# A nanobody against the helical face of a DUF2383 protein

The starting design was a 125-residue nanobody lying across the helices of a DUF2383 domain-containing protein from Bacteroidota, making contact through its framework as well as its CDR loops. Every structure and binding outcome here comes from computation, not experiment.

Target sequence: MKYTKEVSEKLNDLLTKNYDAEAGYKLAKDKVNSSRIKDFFTDQAQERYNFGHELKEEIRNYGESPDKGTSLKGDAHRTWMKFKSAFSTNNEEAILEEAIRGEKTALEEYNSIISETALPPSTKNMLTSHRNTILNSLSRVTAMEEIA

Starting nanobody: EVQLVESGGGVVQPGGSLRLSCAASGFTLSDYVMYWYRQAAGIERELIAYISKDGSTAYVDSVKGRFTISRDNSENTMYLQMNSLRAEDTGLYYCARDLTPKEEPSRRRGRGFHWGQGTLVTVSS

Co-folded model of the target and the binder:
């Protein structure tokens, strides 16, 4: 497999997962009562949307095509399926716990790709910036769970 | 039984250094994602650093460049080397282990980790 295609496939995997996370956070904000948690989920949805745009630009810079922005419920959705089912409990604590789980999974996914030695510097810098943002998000959601 | 024991905290002047230890028992440390958190008086715990199973590390901006996570698998111990300490670094420092999917159903919600008891770091003149 050509190097640019291999990297672009990994970026497309992240793109799909970020769009799923964005959708999850948009739904979750309507299921919580706390304005503080609603604002946090709104911010997370926007950040994941922004990550998706950056990933698409990088994929295009490789001469490859970004996957369509509408994932059709692939394997990436399994983490966020538990997030969606927490909405039916109408339980803010359960929703925050699933957000923590999603953020931990996202950290592992980004870190796995960043640790590959074949990434160009521009791609590695972009993914590192995304990973650091996710780390800060995990810190914030952990703090919200302590209050709840 | 899973147990995490932090040590190495103490009183240090601004600009000083400390090395914290997190001794793990009841599990193999390198099989899990491990975290460092800290908590200043009157505020929530703050995630500061993380080490993945493969040894990759990440840090929040407030400690990046000053703090370094490492681990010694033969001693089943994780470390936090803290340099250029500031008054704002004062607090209780906790290590934490990720939960497995099997552990999550059996625990109260609001606890996403196995926590140690913490070690106190005081940065003052």
């Amino acid at each position: 497999m050509k190097y640019t295609k291999e990297v672009s496939e990994k970026l497309n995997d992240l793109l799909t997962k970020n769009y799923d996370a964005e959708a999850g956070y948009k739904l979750a904000k309507d299921k919580v009562n706390s304005s503080r948690i609603k604002d946090f989920f709104t911010d997370q949805a926007q950040e994941r949307y922004n990550f998706g745009h950056e990933l698409k630009e990088e994929i295009r810079n490789y001469g490859e095509s970004p996957d369509k922005g509408t994932s059709l419920k692939g394997d990436a959705h399994r983490t966020w399926m538990k997030f969606k089912s927490a909405f039916s409990t109408n339980n803010e604590e359960a929703i925050l716990e699933e957000a923590i789980r999603g953020e931990k999974t996202a950290l592992e996914e980004y870190n796995s790709i960043i640790s590959e030695t074949a990434l160009p510097p521009s791609t590695k810098n972009m993914l590192t910036s995304h990973r650091n943002t996710i780390l800060n998000s995990l810190s914030r959601v952990t703090a919200m769970e302590e209050i709840a | 039984e899973v147990q995490l024991v932090e040590s190495g905290g103490g009183v240090v002047q601004p600009g000083g250094s400390l090395r914290l230890s997190c001794a793990a028992s009841g599990f193999t440390l390198s099989d899990y994602v491990m975290y460092w958190y800290r908590q200043a008086a009157g505020i929530e715990r703050e995630l500061i650093a993380y080490i993945s199973k493969d040894g990759s590390t990440a840090y929040v901006d407030s400690v990046k460049g000053r703090f370094t996570i490492s681990r010694d698998n033969s001693e089943n111990t994780m470390y936090l080397q803290m340099n250029s300490l500031r008054a704002e670094d004062t607090g209780l420092y906790y290590c934490a282990r990720d939960l497995t999917p099997k552990e999550e159903p059996s625990r109260r919600r609001g606890r996403g980790f196995h926590w140690g008891q913490g070690t106190l770091v005081t940065v003052s003149s």

Numbering is sequential along each chain, and residues belong to the nanobody unless marked as the target's.

In the framework, Glu44 and Arg45 formed salt bridges with target Arg36 and Glu146, Tyr37 hydrogen-bonded to target Thr142, and Leu47 lay against target Leu135 and Ser139. CDR1 placed Tyr35 on target Leu138, and CDR2 set Tyr50 against target Leu107 and Leu135. In CDR3, Asp98, Gly112 and Phe113 converged on target Lys104. Each round made substitutions in the parent, the best design up to that point.

## CDR3 and the neighbouring tyrosines

Round 1 evaluated Gly112 to Leu, which helped predicted binding. This CDR3 glycine had offered only a backbone hydrogen bond to target Lys104. Leucine kept that bond and added packing against target Glu97 and Ile100, probably burying surface that glycine left open. It was carried forward.

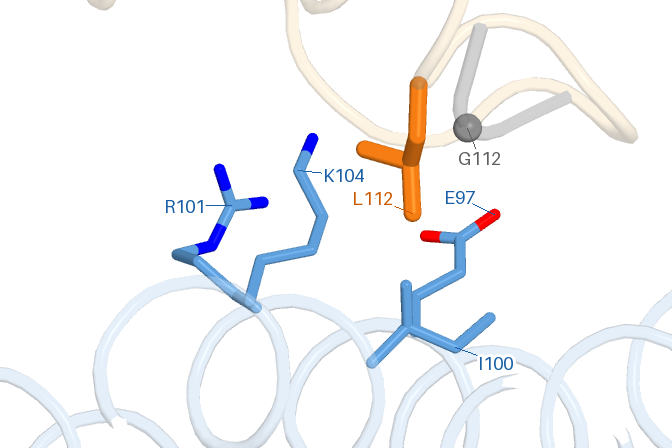
Gly112 to Leu, with the old residue in gray, the new one in orange, and target Glu97, Ile100, Arg101 and Lys104 in blue. Only one of the repeated predictions is pictured each time, with dashes for its possible hydrogen bonds; a bond that most other predictions lack is treated as absent in the text.

Round 2 examined Tyr35 to Phe with Tyr59 to Phe, and the predicted result was parity with the parent, which was retained. Without their hydroxyls, ring 35 still rested on target Leu138 and ring 59, in CDR2, still grazed target Leu135. Neither hydroxyl seemed to contribute much.

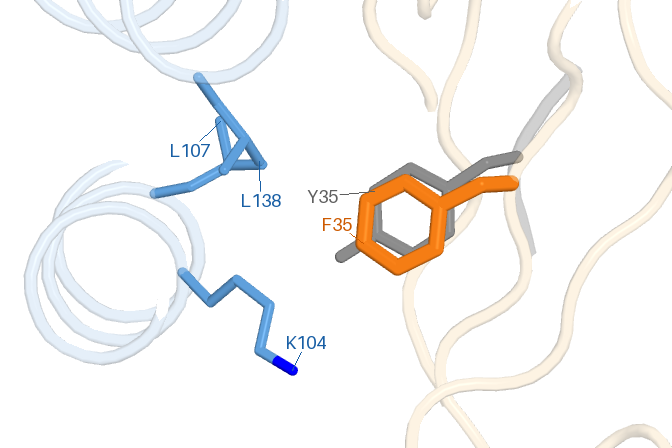
Tyr35 to Phe beside target Lys104, Leu107 and Leu138.

In round 3, Tyr59 to Ile with Leu112 to Trp was computed to be strongly negative for binding. The nanobody could no longer be placed reliably. Tryptophan may have crowded leucine's site on target Glu97 and Ile100, but its effect cannot be separated from that of Ile59.

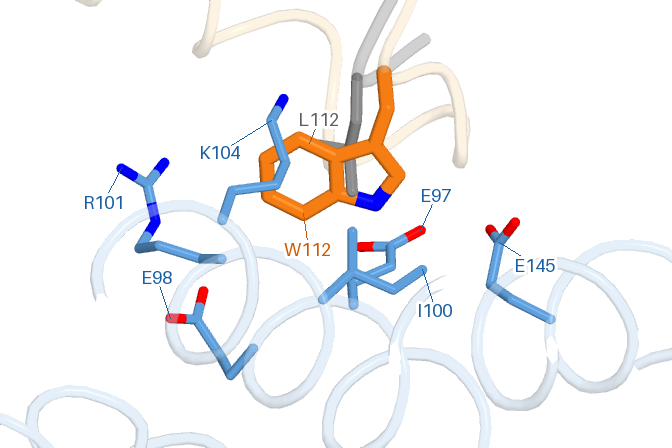
Leu112 to Trp near target Glu97, Ile100, Arg101 and Lys104.

## CDR2 around target Asn111

Ser52 to Asn with Ser56 to Thr, in round 4, greatly weakened predicted binding. Ser52 had hydrogen-bonded to target Asn111, while Ser56 brushed target Asn111 and Ser115. Both replacements are larger, so crowding is plausible, though there was no dependable pose to confirm it.

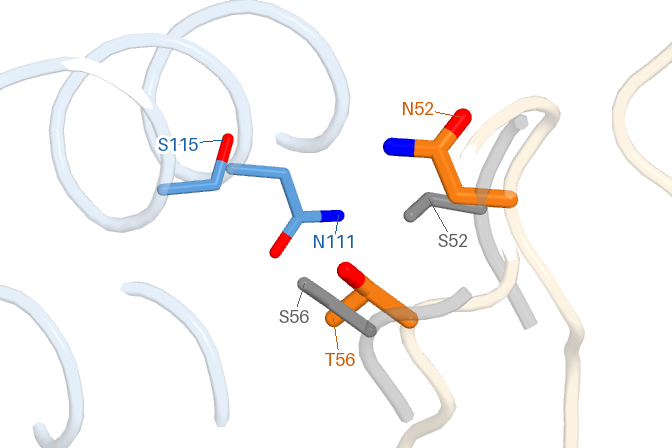
Ser52 to Asn and Ser56 to Thr with target Asn111 and Ser115.

Round 5 tested Tyr50 to His with Arg107 to Trp, which badly hurt modelled binding and left the pose uncertain. In the parent, Tyr50 covered target Leu107, Asn111 and Leu135, whereas Arg107 in CDR3 only skimmed target Thr89 and Glu97. A smaller, more polar ring on those leucines is a likely culprit, but it was never tested alone.

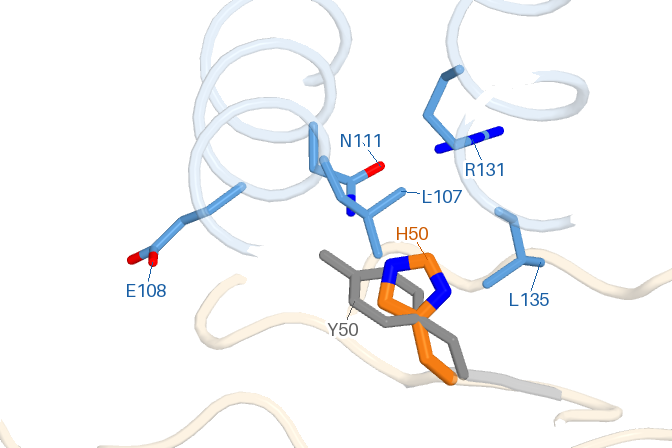
Tyr50 to His among target Leu107, Asn111 and Leu135.

For Tyr35 to Phe with Ser56 to Arg, round 6 predicted a large loss relative to the parent. No convincing complex emerged. Since Phe35 had been tolerated in round 2, suspicion falls on the long, charged arginine, which may fit poorly where serine approached target Asn111 and Ser115.

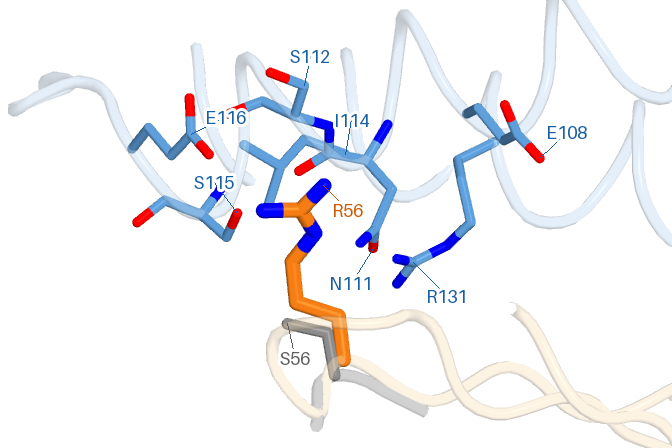
Ser56 to Arg, laid onto the earlier design's pose, near target Asn111, Ser115 and Arg131.

## CDR3 along the charged helix

Against the parent, round 7's Ala58 to Lys with Asp98 to Tyr came out strongly negative for predicted binding. The pose was unresolved, but the old contacts suggest two explanations. Tyrosine could not replace the salt bridge from Asp98 to target Lys104, and lysine brought positive charge to a CDR2 position resting on target Arg131.

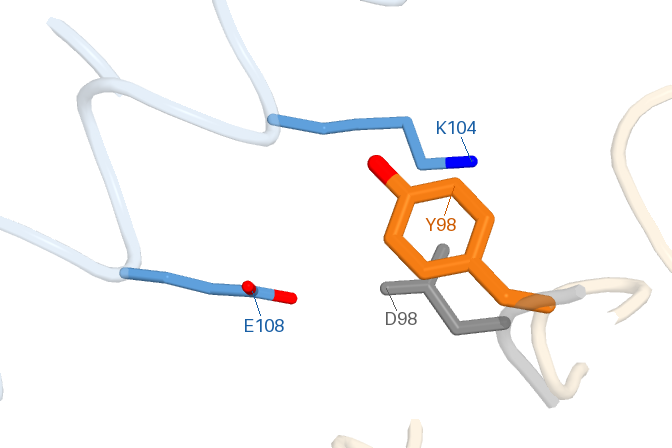
Asp98 to Tyr, laid onto the earlier design's pose, with target Lys104 and Glu108.

In round 8, Arg107 to Gln with Arg108 to Ala had essentially no effect on predicted binding, and the parent stood. Both arginines had made only glancing contacts around target Glu97. Gln107 made no lasting contact and Ala108 stayed marginal, suggesting that this parent depended little on either side chain.

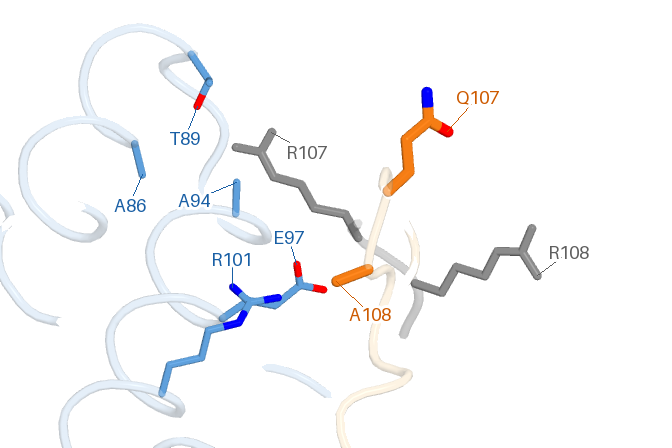
Arg107 to Gln and Arg108 to Ala near target Thr89, Glu97 and Arg101.

Round 9 evaluated Asp98 to Trp with Arg107 to Glu, which severely hurt predicted binding. Again an aromatic replaced the acidic partner of target Lys104, and again no reliable pose resulted. That points to the salt bridge, although Glu107 might also have been repelled by target Glu97.

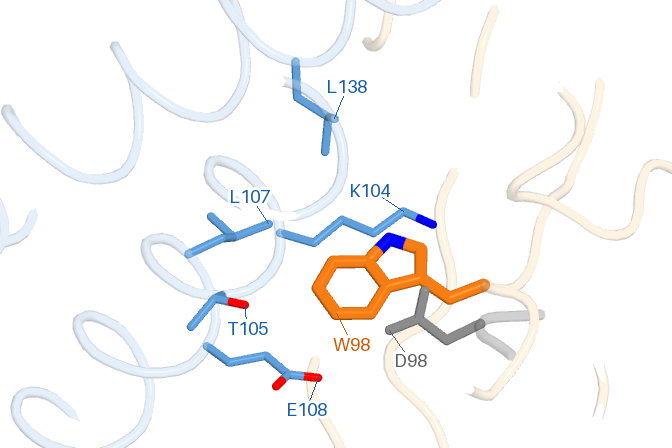
Asp98 to Trp beside target Lys104, Leu107 and Glu108.

Round 10 examined Pro105 to Arg with Phe113 to Tyr, and the result was a predicted gain over the parent. Position 105 made no persistent contact before or after, and Tyr113 lay on target Lys104 as phenylalanine had. Nearby, target Glu97 gained a salt bridge from Arg107 and a backbone hydrogen bond from Gly110, although Arg107 also neared the like charge of target Arg101. Removing proline may have let the loop settle differently. Both substitutions were kept.

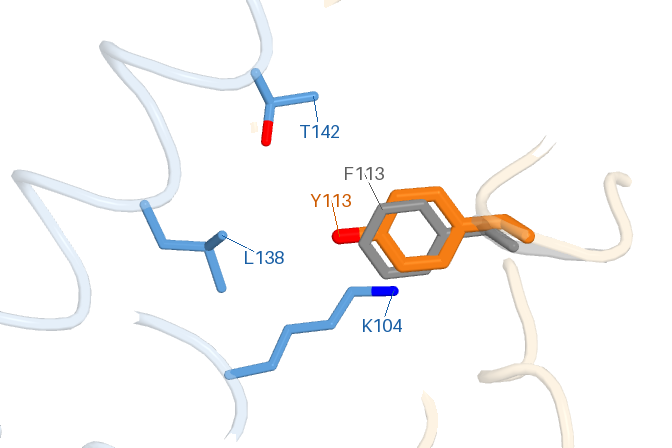
Phe113 to Tyr with target Lys104, Leu138 and Thr142.

## The CDR2 turn and its flanks

In round 11, Lys53 to Thr with Ala58 to Ile was computed to bind far worse than the parent. Lys53 had no stable target contact, Ala58 had rested on target Arg131, and the variant could not be placed with confidence. The contacts do not identify the cause.

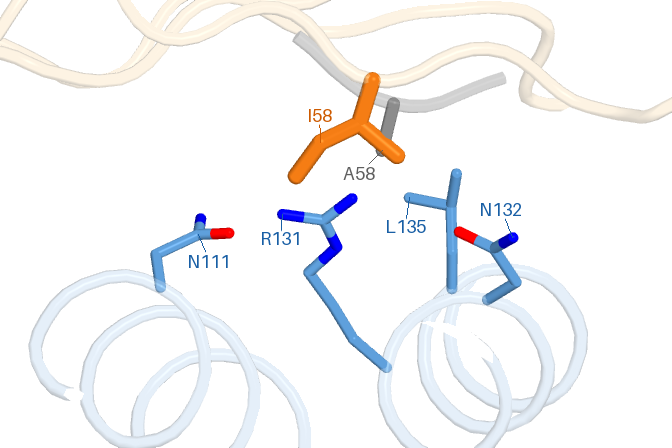
Ala58 to Ile near target Arg131, Asn132 and Leu135.

Met34 to Ser with Ser52 to Gly improved predicted binding in round 12, and both were carried forward. Position 34, in CDR1, had no lasting target contact in either form. Glycine gave up the hydrogen bond to target Asn111, while Tyr50 gained packing on that residue. Extra room or flexibility at 52 would fit both this result and the loss with asparagine, but Ser34 could have acted indirectly.

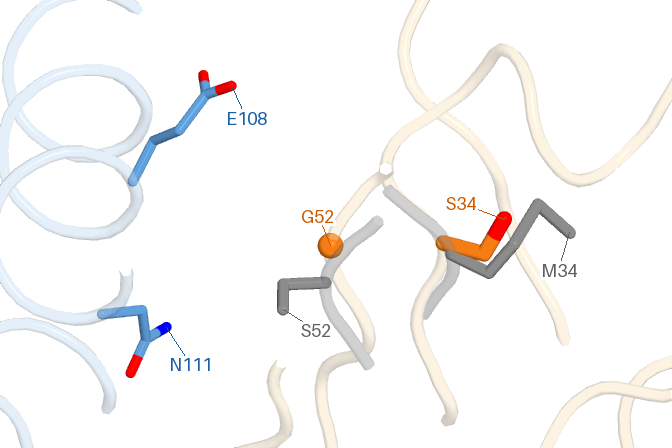
Ser52 to Gly and Met34 to Ser with target Glu108 and Asn111.

## The CDR3 contact patch and the interface rim

Round 13 tested Tyr59 to Thr with Arg109 to Asn, which neither helped nor hurt predicted binding and was not kept. Thr59 grazed target Asn132 and Leu135 as tyrosine had, and Asn109 preserved arginine's packing against target Glu93. Both positions appeared permissive.

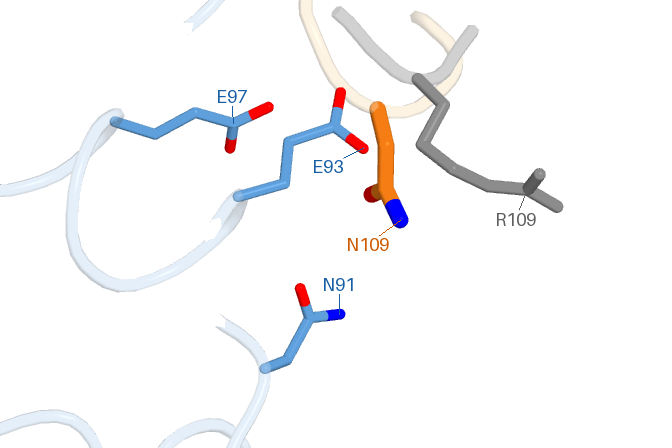
Arg109 to Asn near target Asn91, Glu93 and Glu97.

For Glu104 to Tyr with Leu112 to Gln, round 14 predicted a loss relative to the parent. The nanobody's Glu104 had formed a salt bridge with target Arg101, which tyrosine merely brushed. Gln112 kept the backbone bond and the contact with target Ile100 but lost packing on target Glu97. Either loss could account for the decline.

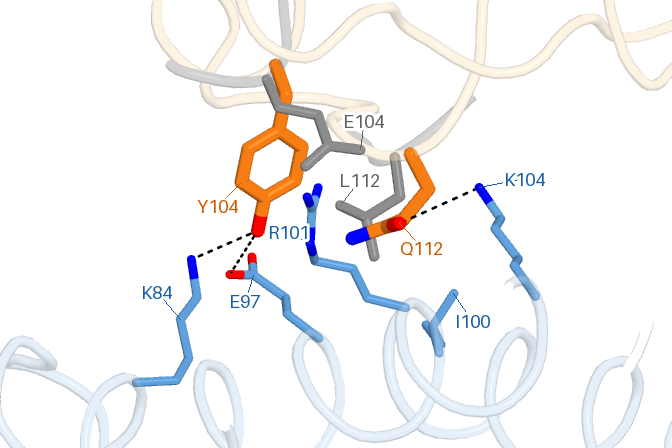
Leu112 to Gln and Glu104 to Tyr with target Glu97, Ile100, Arg101 and Lys104.

Against the parent, round 15's Ser56 to Leu with Leu112 to Trp was negative for computed binding. Leu56 gained packing on target Asn111, and Trp112 extended to target Arg101. However, Tyr37 lost its packing on target Thr142, Asp98 its packing on target Lys104, and Gly110 its bond to target Glu97. The added bulk may have displaced more useful contacts.

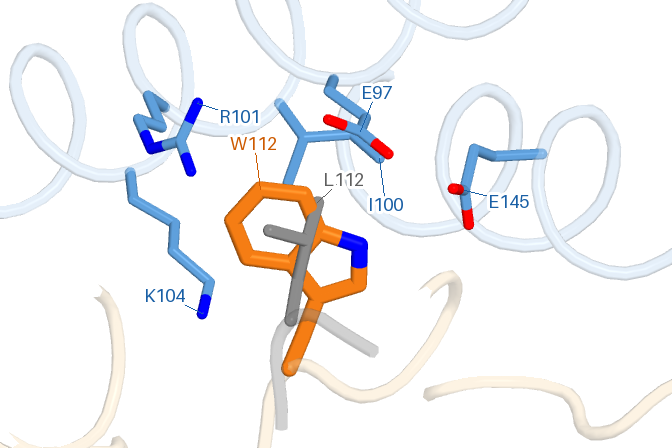
Leu112 to Trp among target Glu97, Ile100, Arg101 and Lys104.

Lys53 to Thr with Tyr113 to Trp sharply weakened predicted binding in round 16. The contacts do not explain this: Trp113 stayed on target Lys104 and also reached target Ile100, Leu138 and Thr142, while position 53 remained unengaged. Thr53 had now appeared in two large losses, so it may have disturbed CDR2 indirectly.

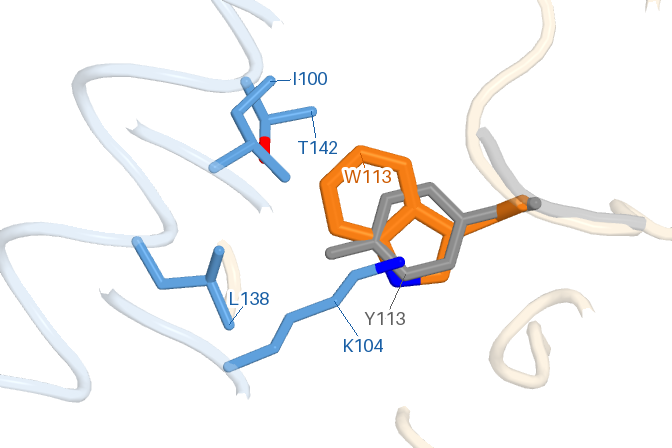
Tyr113 to Trp with target Ile100, Lys104, Leu138 and Thr142.

## The CDR2 strand beside target Leu135

Round 17 evaluated Ser56 to Thr with Ala58 to Ile, which helped predicted binding, and both were kept. Thr56 turned a glancing contact with target Asn111 into packing, and Ile58 reached target Leu135 while retaining target Arg131. Both are beta-branched and plausibly filled shallow gaps. Each had earlier been part of a large loss, which casts suspicion on their partners then, Asn52 and Thr53, although the parent had also changed.

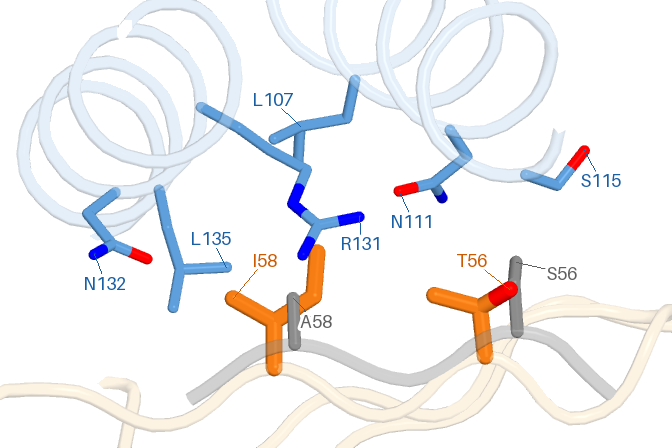
Ala58 to Ile and Ser56 to Thr beside target Asn111, Arg131 and Leu135.

Round 18 examined Tyr59 to Met, and the predicted result was parity with the parent, which was retained. Methionine lost tyrosine's faint contacts with target Asn132 and Leu135, suggesting that they mattered little.

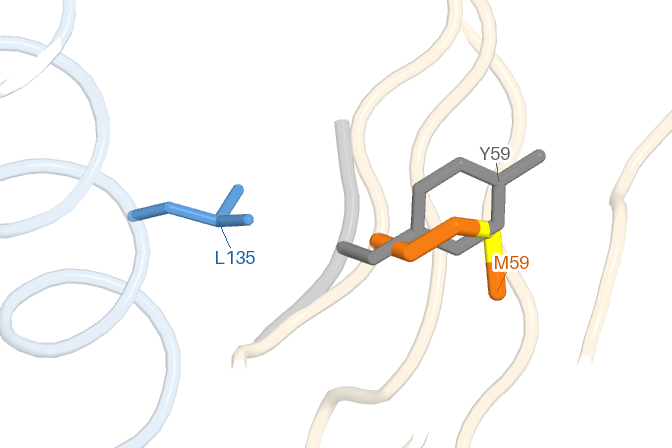
Tyr59 to Met near target Leu135.

## The whole interface

The best design came from round 17 and carried Met34 to Ser, Ser52 to Gly, Ser56 to Thr, Ala58 to Ile, Pro105 to Arg, Gly112 to Leu and Phe113 to Tyr. Its predicted binding was far better than the start's, with a confidently modelled interface.

Final nanobody: EVQLVESGGGVVQPGGSLRLSCAASGFTLSDYVSYWYRQAAGIERELIAYIGKDGTTIYVDSVKGRFTISRDNSENTMYLQMNSLRAEDTGLYYCARDLTPKEERSRRRGRLYHWGQGTLVTVSS

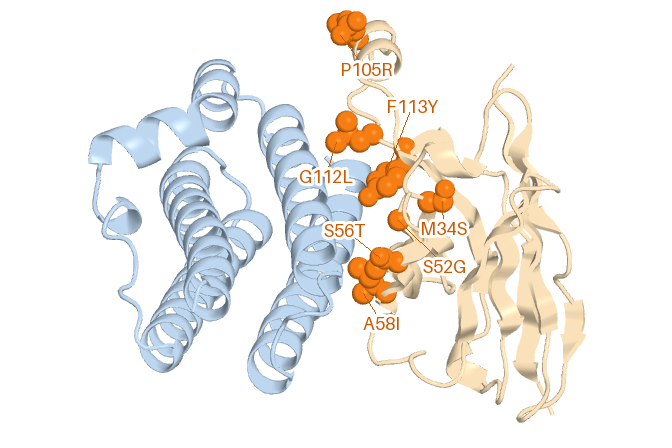
The final complex, with the target in pale blue, the nanobody in pale orange, and side chains that differ from the start as orange spheres.

The predictions favored complementary charges around moderately sized hydrophobic contacts. Asp98 and Glu104 paired with target Lys104 and Arg101. Leu112, the only substitution to give a gain on its own, covered target Glu97, Ile100 and Arg101, while Tyr113 lay on target Lys104 and hydrogen-bonded to target Thr142. In CDR2, the favored combination was aromatic Tyr50 on target Leu107 and Leu135, glycine at 52, and beta-branched side chains at 56 and 58. Framework Tyr37, Glu44, Arg45 and Leu47 supplied further packing and salt bridges but were never varied.

Positions 59 and 107 to 109 tolerated several replacements. The predictions disfavored variants that removed the acids at 98 or 104, put tryptophan at 112 or 113, or carried His50, Asn52, Thr53, Arg56 or Lys58, though all these warnings come from paired substitutions. On this target, they favored filling small gaps while preserving the salt bridges over simply adding bulk.